The target is NrdH-redoxin from Bacillales.

Target sequence: MHKIILYTQPDCPPCEYSKLFLQEHGFDFEIKDIQKDPIAKKELIKKYQSFSTPTFIIDDSVIYGFDLEKITTALNIEV

Starting binder sequence: SEKERALKEQLQRIKNMHFIPEDDDPEIYERSLERKEELVEEMVRLGKDKEINLNQVYKKAVEEVKNQ

Structure prediction before any mutation:
């Protein structure tokens, strides 16, 4: 079982693709919306050095953008 | 060409991301997005497309625009 956190923001089409992808493959994940949650925004920028969404935290991996190759590798799945 | 293909790949990576403005100034944000693309194009021209970290390129673009 993977620990998955997805950082998102409104009006972000790749964020919507990311939610659908994780849902379709049956993964549980936590969503952190950086517009609604200033603490999450600070975490994203300061802890993960990310200035973009989506950003995936999958176990110990940080993945910037909807990068299918890195996402499927971190999830240990084939698509 | 090889460089045209590399640029298309970087532009597709950009479409899979949505960058975050650090300030509430939409003019700085728009100029930073534009400058980021210029920096990406330059790195591709120099054969450095495999070294591109889009978050760091965006951060550099923001710094450059703020210093104008």
């Amino acid at each position: 079982m993977h620990k998955i956190i997805l950082y998102t923001q409104p009006d972000c089409p790749p964020c919507e693709y990311s939610k659908l992808f994780l849902q379709e493959h049956g993964f549980d994940f936590e969503i952190k919306d950086i517009q609604k949650d200033p603490i999450a925004k600070k975490e994203l920028i300061k802890k993960y050095q990310s200035f973009s969404t989506p950003t995936f935290i999958i176990d110990d991996s940080v993945i910037y953008g909807f990068d299918l190759e890195k996402i499927t590798t971190a999830l240990n799945i084939e698509v | 060409s090889e460089k045209e293909r590399a640029l298309k790949e970087q532009l597709q990576r950009i479409k899979n991301m949505h960058f975050i403005p650090e300030d509430d100034d939409p003019e700085i944000y728009e100029r930073s997005l534009e400058r980021k693309e210029e920096l990406v194009e330059e790195m591709v021209r120099l054969g450095k497309d495999k070294e591109i970290n889009l978050n760091q390129v965006y951060k550099k673009a923001v710094e450059e625009v703020k210093n104008q």

Every structure and every outcome below is computed, not measured: the complexes are predicted, and each variant is judged on its modelled interface with the target.

**Round 1: Gln56 and Tyr58**

This round puts methionine in place of Gln56 and arginine in place of Tyr58, both on the binder's third helix. The predicted consequence of the pair is strongly weakened binding, so the starting design remains the incumbent. In the incumbent, Tyr58 rests against the target's Phe51, while Gln56 only grazes Gln49. The variant is not placed reliably against the target, so its new contacts cannot be read. One plausible inference is that charged arginine replaces the aromatic tyrosine poorly beside Phe51, but the two substitutions are not separated.

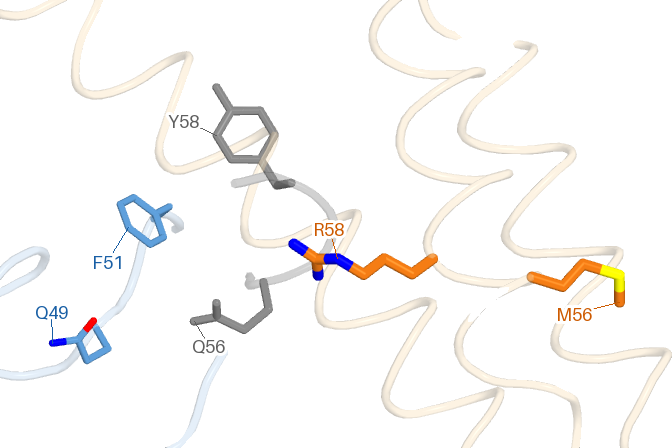
Methionine in place of Gln56 and arginine in place of Tyr58, laid onto the earlier design's pose, with the old side chains in gray, the new ones in orange and the target's Gln49 and Phe51 in blue. Only one of the repeated predictions is pictured each time, with dashes for its possible hydrogen bonds; only those that persist from model to model count as bonds in the text.

**Round 2: Asn16 and Tyr58**

Here methionine stands in place of Asn16, at the end of the first helix, and alanine in place of Tyr58. The double variant shows much poorer predicted binding, and the incumbent stays. Asn16 pairs backbone to backbone with the target's Phe66 and also lies against it; Tyr58 again covers Phe51. The model offers no dependable placement for the variant. Alanine is far smaller than tyrosine and would leave less to cover Phe51, which may contribute, though the methionine could matter as much.

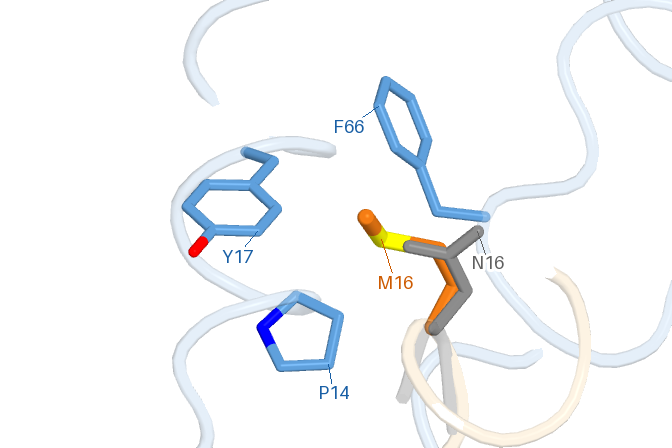
Methionine in place of Asn16, near the target's Pro14, Tyr17 and Phe66.

**Round 3: Phe19 and Asn55**

Consider tryptophan in place of Phe19 together with aspartate in place of Asn55, a pair predicted to worsen binding greatly. The incumbent is kept. Phe19, in the binder's loop, touches the target's Ser52. Asn55, on the third helix, does more: its side chain hydrogen-bonds to the backbone of Phe51 and Ser52 and to the Ser52 side chain. The variant's pose is too uncertain to show what replaces these contacts. Aspartate carries a negative charge and lacks the amide's hydrogens, so it may not reproduce asparagine's bonding; the larger tryptophan is an equally open suspect.

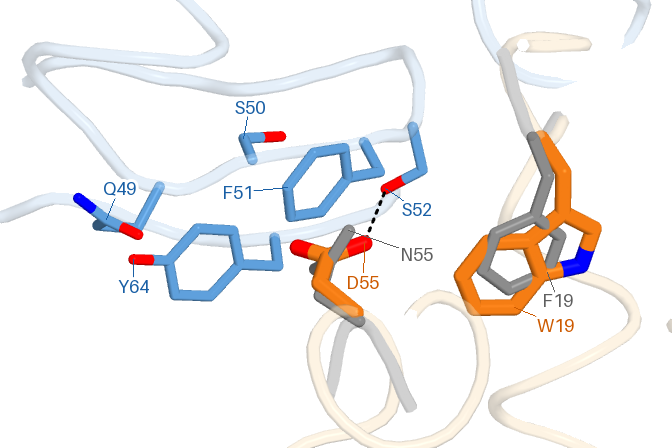
Tryptophan in place of Phe19 and aspartate in place of Asn55, beside the target's Gln49, Ser50, Phe51, Ser52 and Tyr64.

**Round 4: Leu11 and Ile20**

If we introduce lysine in place of Leu11 and tyrosine in place of Ile20, what we will see, according to the prediction, is tighter binding. The pair becomes the new incumbent. Residue 11, on the first helix, has no steady target contact before or after. Ile20, in the loop, sits on the target's Ile34, Phe51 and Ser52 and pairs through its backbone with Phe51. Tyr20 keeps that pairing, spreads onto Lys41, Leu44, Ile45, Ser50 and Thr53, and adds a side-chain hydrogen bond to the backbone of Ser50. Nearby, the backbone of Pro21 bonds to Lys41 and Glu22 touches Ile45. The larger aromatic ring probably accounts for the wider contact, but the gain belongs to the pair.

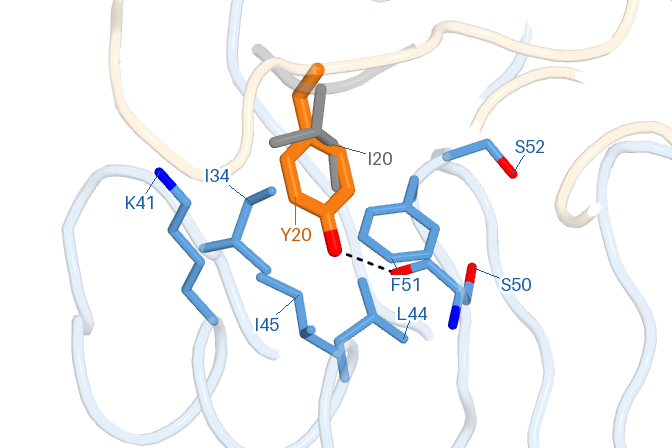
Tyrosine in place of Ile20, among the target's Ile34, Lys41, Leu44, Ile45, Ser50, Phe51 and Ser52.

**Round 5: Tyr20 and Lys36**

This round returns isoleucine in place of Tyr20 and sets leucine in place of Lys36, on the second helix. Together they are likely, relative to the incumbent, to be beneficial for binding the target, and they are carried forward. Ile20 retreats to Ile34, Phe51 and Ser52, keeping its backbone pairing with Phe51, and the contacts of Pro21 and Glu22 disappear. In exchange, the Asn16 side chain hydrogen-bonds to the backbone of Phe66, and Asn55 rests on Phe51. Leu36, like Lys36, has no steady contact with the target. The contacts do not settle why the exchange is favorable. The incumbent now differs from the start only at Lys11 and Leu36.

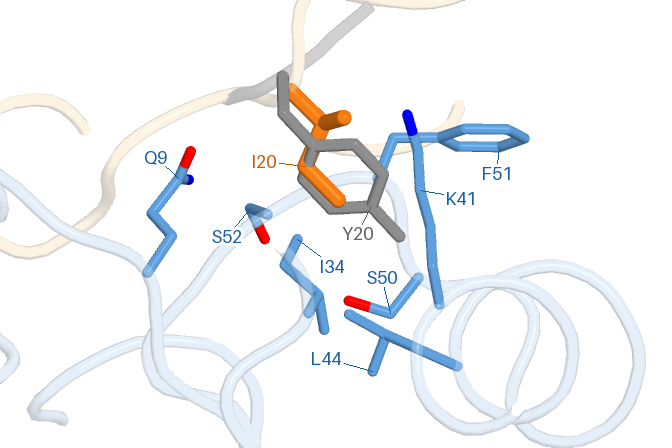
Isoleucine in place of Tyr20, with the target's Gln9, Ile34, Lys41, Leu44, Ser50, Phe51 and Ser52.

**Round 6: Met17 and His18**

The substitutions are histidine in place of Met17 and serine in place of His18, neighbors in the loop. Their predicted consequence is preserved binding, and the incumbent stays. Met17 touches Ser52; His17 touches Ser52, Tyr64 and Gly65. At position 18 the backbone bonds to Gln9 and Thr53 survive the change, as does contact with Cys12, though the smaller serine no longer covers Gln9. Because the backbone makes the hydrogen bonds here, the side chain may be less critical.

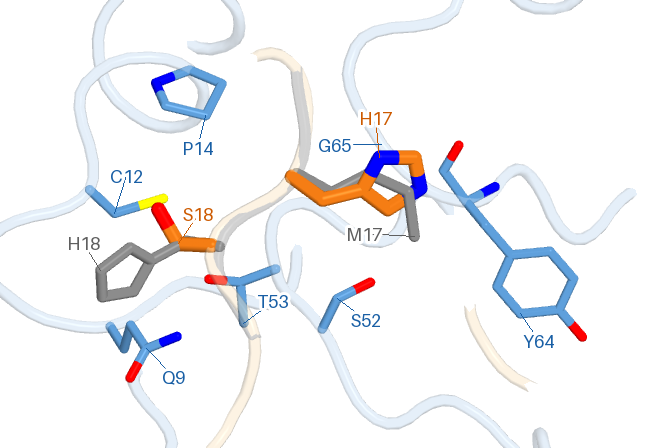
Histidine in place of Met17 and serine in place of His18, near the target's Gln9, Cys12, Pro14, Ser52, Thr53, Tyr64 and Gly65.

**Round 7: Met17 and Lys59**

Glutamine now takes the place of Met17, and tyrosine the place of Lys59 on the third helix. The resulting variant shows poorer predicted binding, so it is set aside. Gln17 still touches Ser52 and gains a hydrogen bond to it, while Tyr59 covers Phe51 just as Lys59 does. The loss appears elsewhere: Asn55 gives up its hydrogen bonds to the backbone and side chain of Ser52. That loss may outweigh the new bond, but which substitution causes it is unresolved.

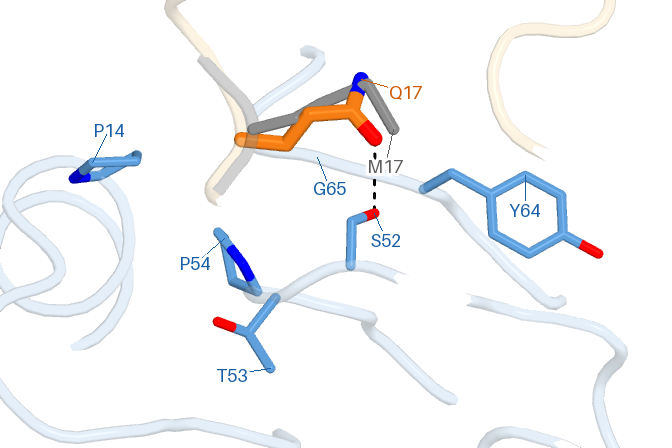
Glutamine in place of Met17, facing the target's Pro14, Ser52, Thr53, Pro54, Tyr64 and Gly65.

**Round 8: Ile20 and Asn55**

Consider glutamine in place of Ile20 with threonine in place of Asn55, which is predicted to worsen binding. The incumbent holds. Gln20 bonds to Gln9 and keeps Ile34, Phe51 and the backbone pairing, but drops Ser52. Thr55 keeps hydrogen bonds to the Phe51 backbone and the Ser52 side chain, losing the one to the Ser52 backbone. Asn16 also loses its side-chain bond to Phe66. Polar glutamine is probably a poorer partner than isoleucine for greasy Ile34 and Phe51, though threonine may share the blame.

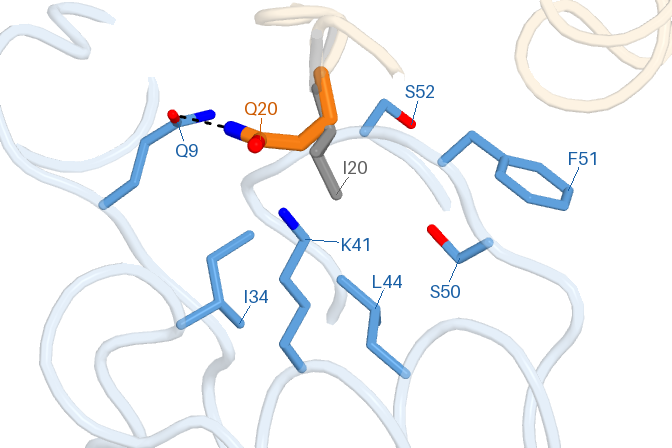
Glutamine in place of Ile20, with the target's Gln9, Ile34, Lys41, Leu44, Ser50, Phe51 and Ser52.

**Round 9: Ile20**

If we introduce phenylalanine in place of Ile20, and nothing else, what we will see is steady binding, by the model's estimate. The incumbent stays. Phe20 keeps the backbone pairing with Phe51 and reaches beyond Ile34, Phe51 and Ser52 to Lys41, Leu44, Ile45 and Thr53; the backbone of Pro21 also bonds to Lys41. Against that, Asn55 loses its contact with Phe51 and its hydrogen bond to the Ser52 backbone. Gains and losses may roughly cancel.

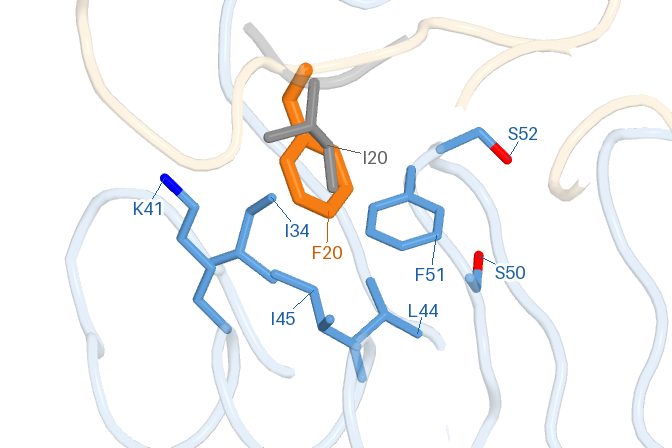
Phenylalanine in place of Ile20, among the target's Ile34, Lys41, Leu44, Ile45, Ser50, Phe51 and Ser52.

**Round 10: Met17 and Asn55**

Histidine in place of Met17 returns, this time with tyrosine in place of Asn55. The combination is likely, relative to the incumbent, to be severely detrimental to binding the target, and it is not kept. His17 touches Phe51, Ser52, Tyr64 and Gly65 and bonds to Ser52. Tyr55 keeps only its contact with Phe51, losing every hydrogen bond Asn55 makes, and Phe19 and Lys59 lose their contacts too. Since His17 is tolerated alongside Ser18 in round 6, the bulky Tyr55 is the likelier problem, though not a proven one.

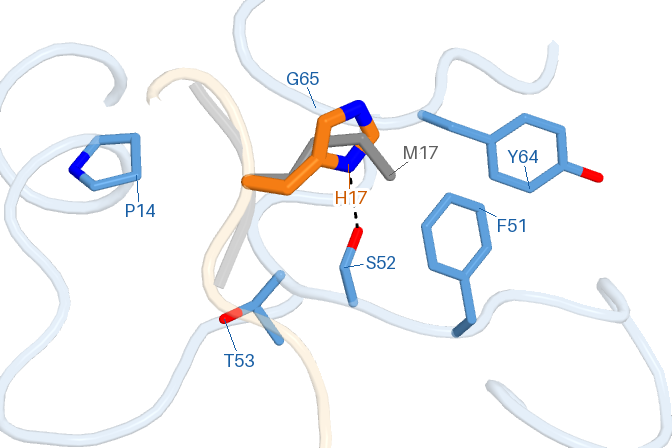
Histidine in place of Met17, near the target's Pro14, Phe51, Ser52, Thr53, Tyr64 and Gly65.

**Round 11: Asn16 and Phe19**

The pair is aspartate in place of Asn16 and leucine in place of Phe19. Its modelled consequence is greatly weakened binding, and the incumbent remains. Asn16 bonds to Phe66 through both backbone and side chain; Phe19 touches Ser52. No trustworthy arrangement emerges for the variant, so the fate of these contacts is unknown. Aspartate's negative charge, without the amide's hydrogens, may suit the Phe66 backbone less well.

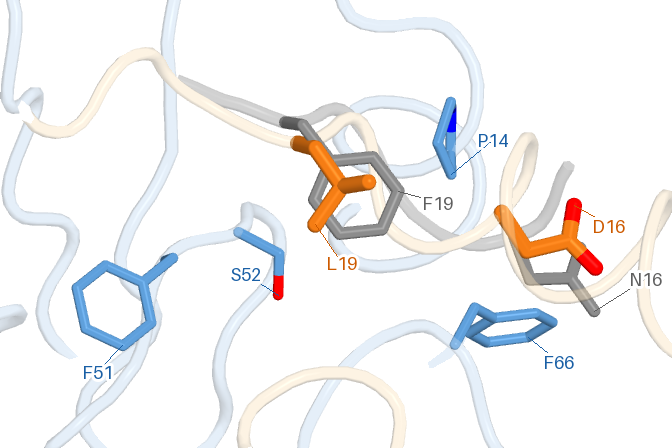
Aspartate in place of Asn16 and leucine in place of Phe19, with the target's Pro14, Phe51, Ser52 and Phe66.

**Round 12: Met17 and Ile20**

Glutamine in place of Met17 is now joined by asparagine in place of Ile20. This variant shows far poorer predicted binding and is dropped. The incumbent's Met17 touches Ser52, and its Ile20 fills the area around Ile34, Phe51 and Ser52. The variant has no reliably modelled contacts to compare. Asparagine is small and polar, which probably serves this hydrophobic area badly, but Gln17 changes at the same time.

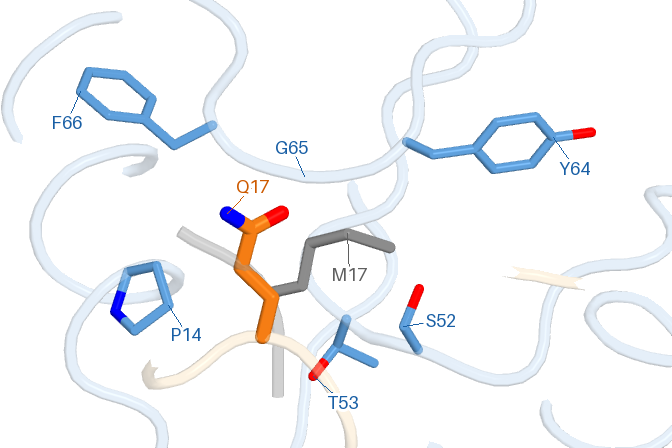
Glutamine in place of Met17, laid onto the earlier design's pose, near the target's Pro14, Ser52, Thr53, Tyr64, Gly65 and Phe66.

**Round 13: Met17 and Lys59**

Consider alanine in place of Met17 with tyrosine in place of Lys59, a pair expected to worsen binding. The incumbent stands. Ala17 makes only faint contact with Pro14, Ser52, Thr53, Pro54 and Gly65, as its short side chain would suggest. Tyr59 still covers Phe51, yet Asn55 loses its hydrogen bond to the Ser52 backbone, as it does with Tyr59 in round 7. Tyr59 may therefore disturb its neighbor, but position 17 changes in both rounds.

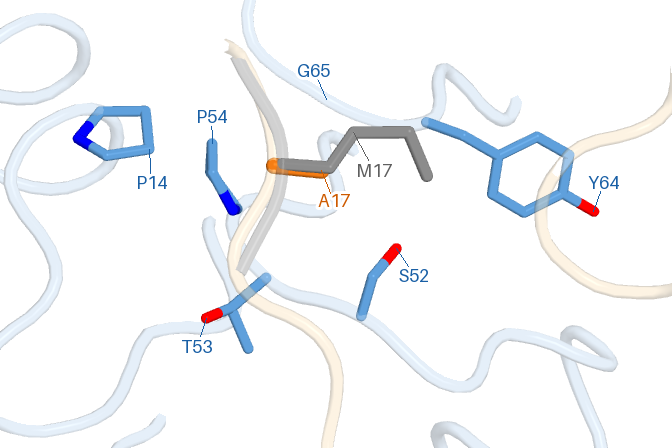
Alanine in place of Met17, beside the target's Pro14, Ser52, Thr53, Pro54, Tyr64 and Gly65.

**Round 14: Asn16 and Ile20**

If we introduce glutamate in place of Asn16 and methionine in place of Ile20, what we will see is looser binding, the model predicts. Nothing is carried forward. Glu16 keeps the backbone pairing and contact with Phe66 but not the side-chain hydrogen bond. Met20 gains Lys41, Leu44 and Ile45, loses Ser52 and keeps its pairing with Phe51. Broader contact at position 20 does not rescue the pair; the missing bond from the now acidic residue 16 may be part of the reason.

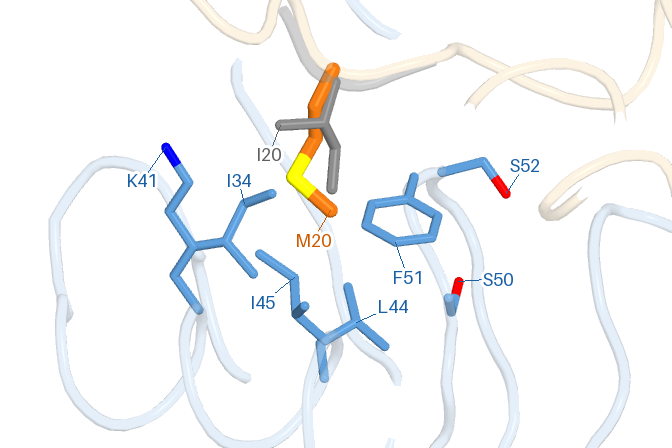
Methionine in place of Ile20, with the target's Ile34, Lys41, Leu44, Ile45, Ser50, Phe51 and Ser52.

**Round 15: Asn16 and Lys59**

Aspartate in place of Asn16 is combined with glycine in place of Lys59. The pair is likely, relative to the incumbent, to be strongly detrimental to binding the target, so the incumbent is retained. Asp16 preserves the backbone pairing and contact with Phe66 but loses the side-chain bond. Gly59, having no side chain, no longer meets Phe51, and Asn55 loses its bond to the Ser52 backbone. Both sites lose something, and the round cannot apportion the damage.

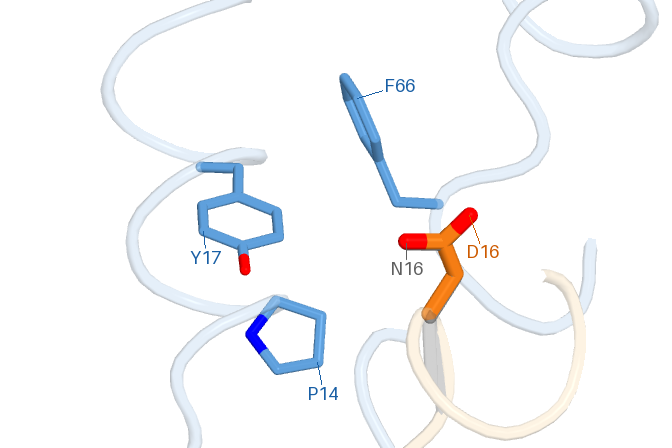
Aspartate in place of Asn16, near the target's Pro14, Tyr17 and Phe66.

**Round 16: Met17 and Phe19**

This round sets isoleucine in place of Met17 and tryptophan in place of Phe19. The predicted consequence is severely weakened binding, and the incumbent is unchanged. Ile17 makes only marginal contact with Pro14, Ser52, Thr53 and Gly65. Trp19 still touches Ser52, but Asn55 loses both hydrogen bonds to that residue. The bulk of tryptophan may be what disturbs this region, although Ile17 is not excluded.

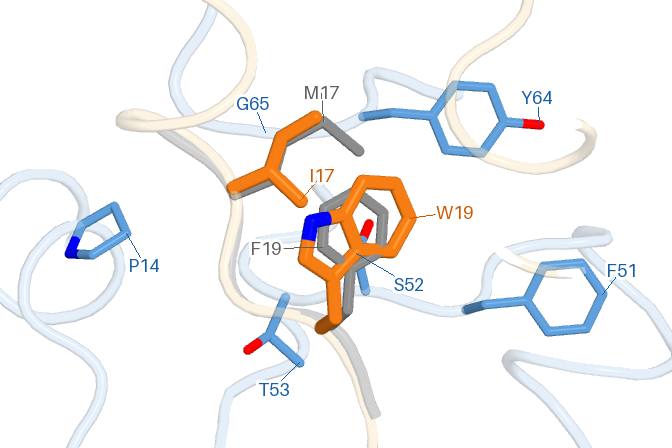
Isoleucine in place of Met17 and tryptophan in place of Phe19, with the target's Pro14, Phe51, Ser52, Thr53, Tyr64 and Gly65.

**Round 17: Phe19 and Asn55**

Methionine replaces Phe19 and histidine replaces Asn55. The variant shows poorer predicted binding and goes no further. Met19 has only weak contact with Gln9, Phe51 and Ser52. His55 reaches Tyr64 and keeps hydrogen bonds to the Phe51 backbone and the Ser52 side chain, but not to the Ser52 backbone. His18 gains a bond to the Asp11 backbone, while Asn16 loses its side-chain bond to Phe66 and Tyr58 leaves Phe51. The lost contacts plausibly outweigh the new ones.

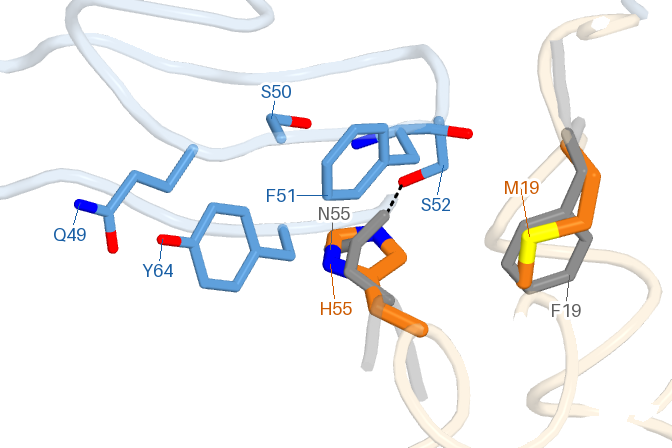
Methionine in place of Phe19 and histidine in place of Asn55, beside the target's Gln49, Ser50, Phe51, Ser52 and Tyr64.

**Round 18: Ile20 and Asn55**

Consider leucine in place of Ile20 and methionine in place of Asn55, which together are predicted to worsen binding greatly. The incumbent stays. Leu20 keeps Ile34, Phe51 and the backbone pairing, trading Ser52 for Ile45. Met55 touches Ser50, Phe51 and Tyr64 but makes none of asparagine's hydrogen bonds, and His18 loses its backbone bond to Gln9. Nonpolar methionine cannot replace the amide's hydrogen bonding, a likely part of the loss.

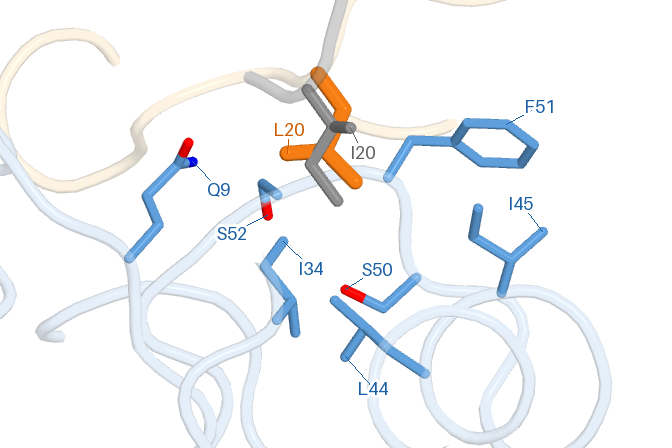
Leucine in place of Ile20, near the target's Gln9, Ile34, Leu44, Ile45, Ser50, Phe51 and Ser52.

**Round 19: Glu22**

If we introduce leucine in place of Glu22, alone, what we will see is tighter binding, as far as the prediction can tell. It becomes the incumbent. Glu22, in the loop, has no steady contact with the target, whereas Leu22 rests on Phe51. Exchanging a charged side chain for a hydrophobic one beside an aromatic residue is a reasonable explanation, and here no second substitution confuses it.

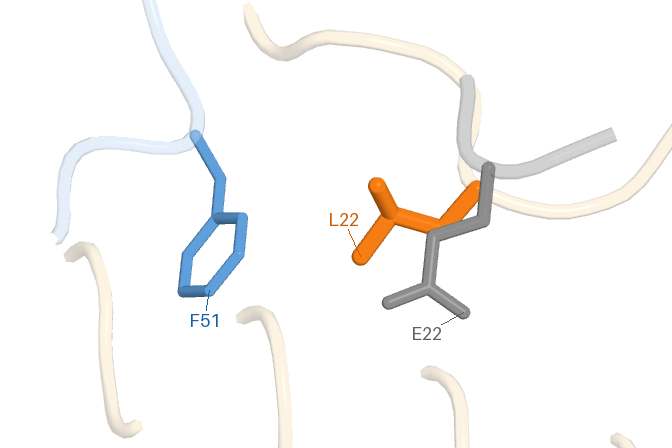
Leucine in place of Glu22, beside the target's Phe51.

**The final design**

The last incumbent is the best design overall, predicted to bind far better than the start. It carries Lys11, Leu22 and Leu36.

Final binder sequence: SEKERALKEQKQRIKNMHFIPLDDDPEIYERSLERLEELVEEMVRLGKDKEINLNQVYKKAVEEVKNQ

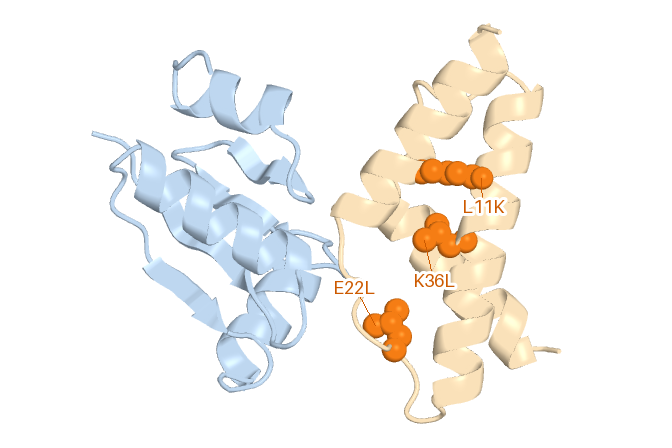
The whole final complex, with the target in pale blue, the binder in pale orange and the side chains that differ from the start as orange spheres.

**What this target wants from a binder**

The predictions favor a binder that covers Phe51 with hydrophobic side chains while hydrogen-bonding to the polar groups around it. Position 20 suits isoleucine, and phenylalanine alone does equally well; tyrosine appears in one improving pair. Glutamine, asparagine, leucine and methionine there occur only in losing pairs. Leucine at 22 has the clearest support, having been tested alone.

Asparagine is favored at 55, where its side chain bonds to Phe51 and Ser52; aspartate, threonine, tyrosine, histidine and methionine all appear in weaker pairs. Asparagine also looks best at 16, bonding to Phe66, and methionine or an acid is better avoided. At 18 the backbone does the bonding, so serine is tolerated alongside His17. Methionine at 17 and phenylalanine at 19 are sensible defaults, as are Tyr58 and Lys59 against Phe51, but their alternatives were tested only in pairs.

Lys11 and Leu36 arrived in improving pairs without touching the target, so they are worth keeping, though their contribution remains unexplained. Above all, the predictions advise against adding contacts at one position if doing so costs the hydrogen bonds of Asn16 or Asn55.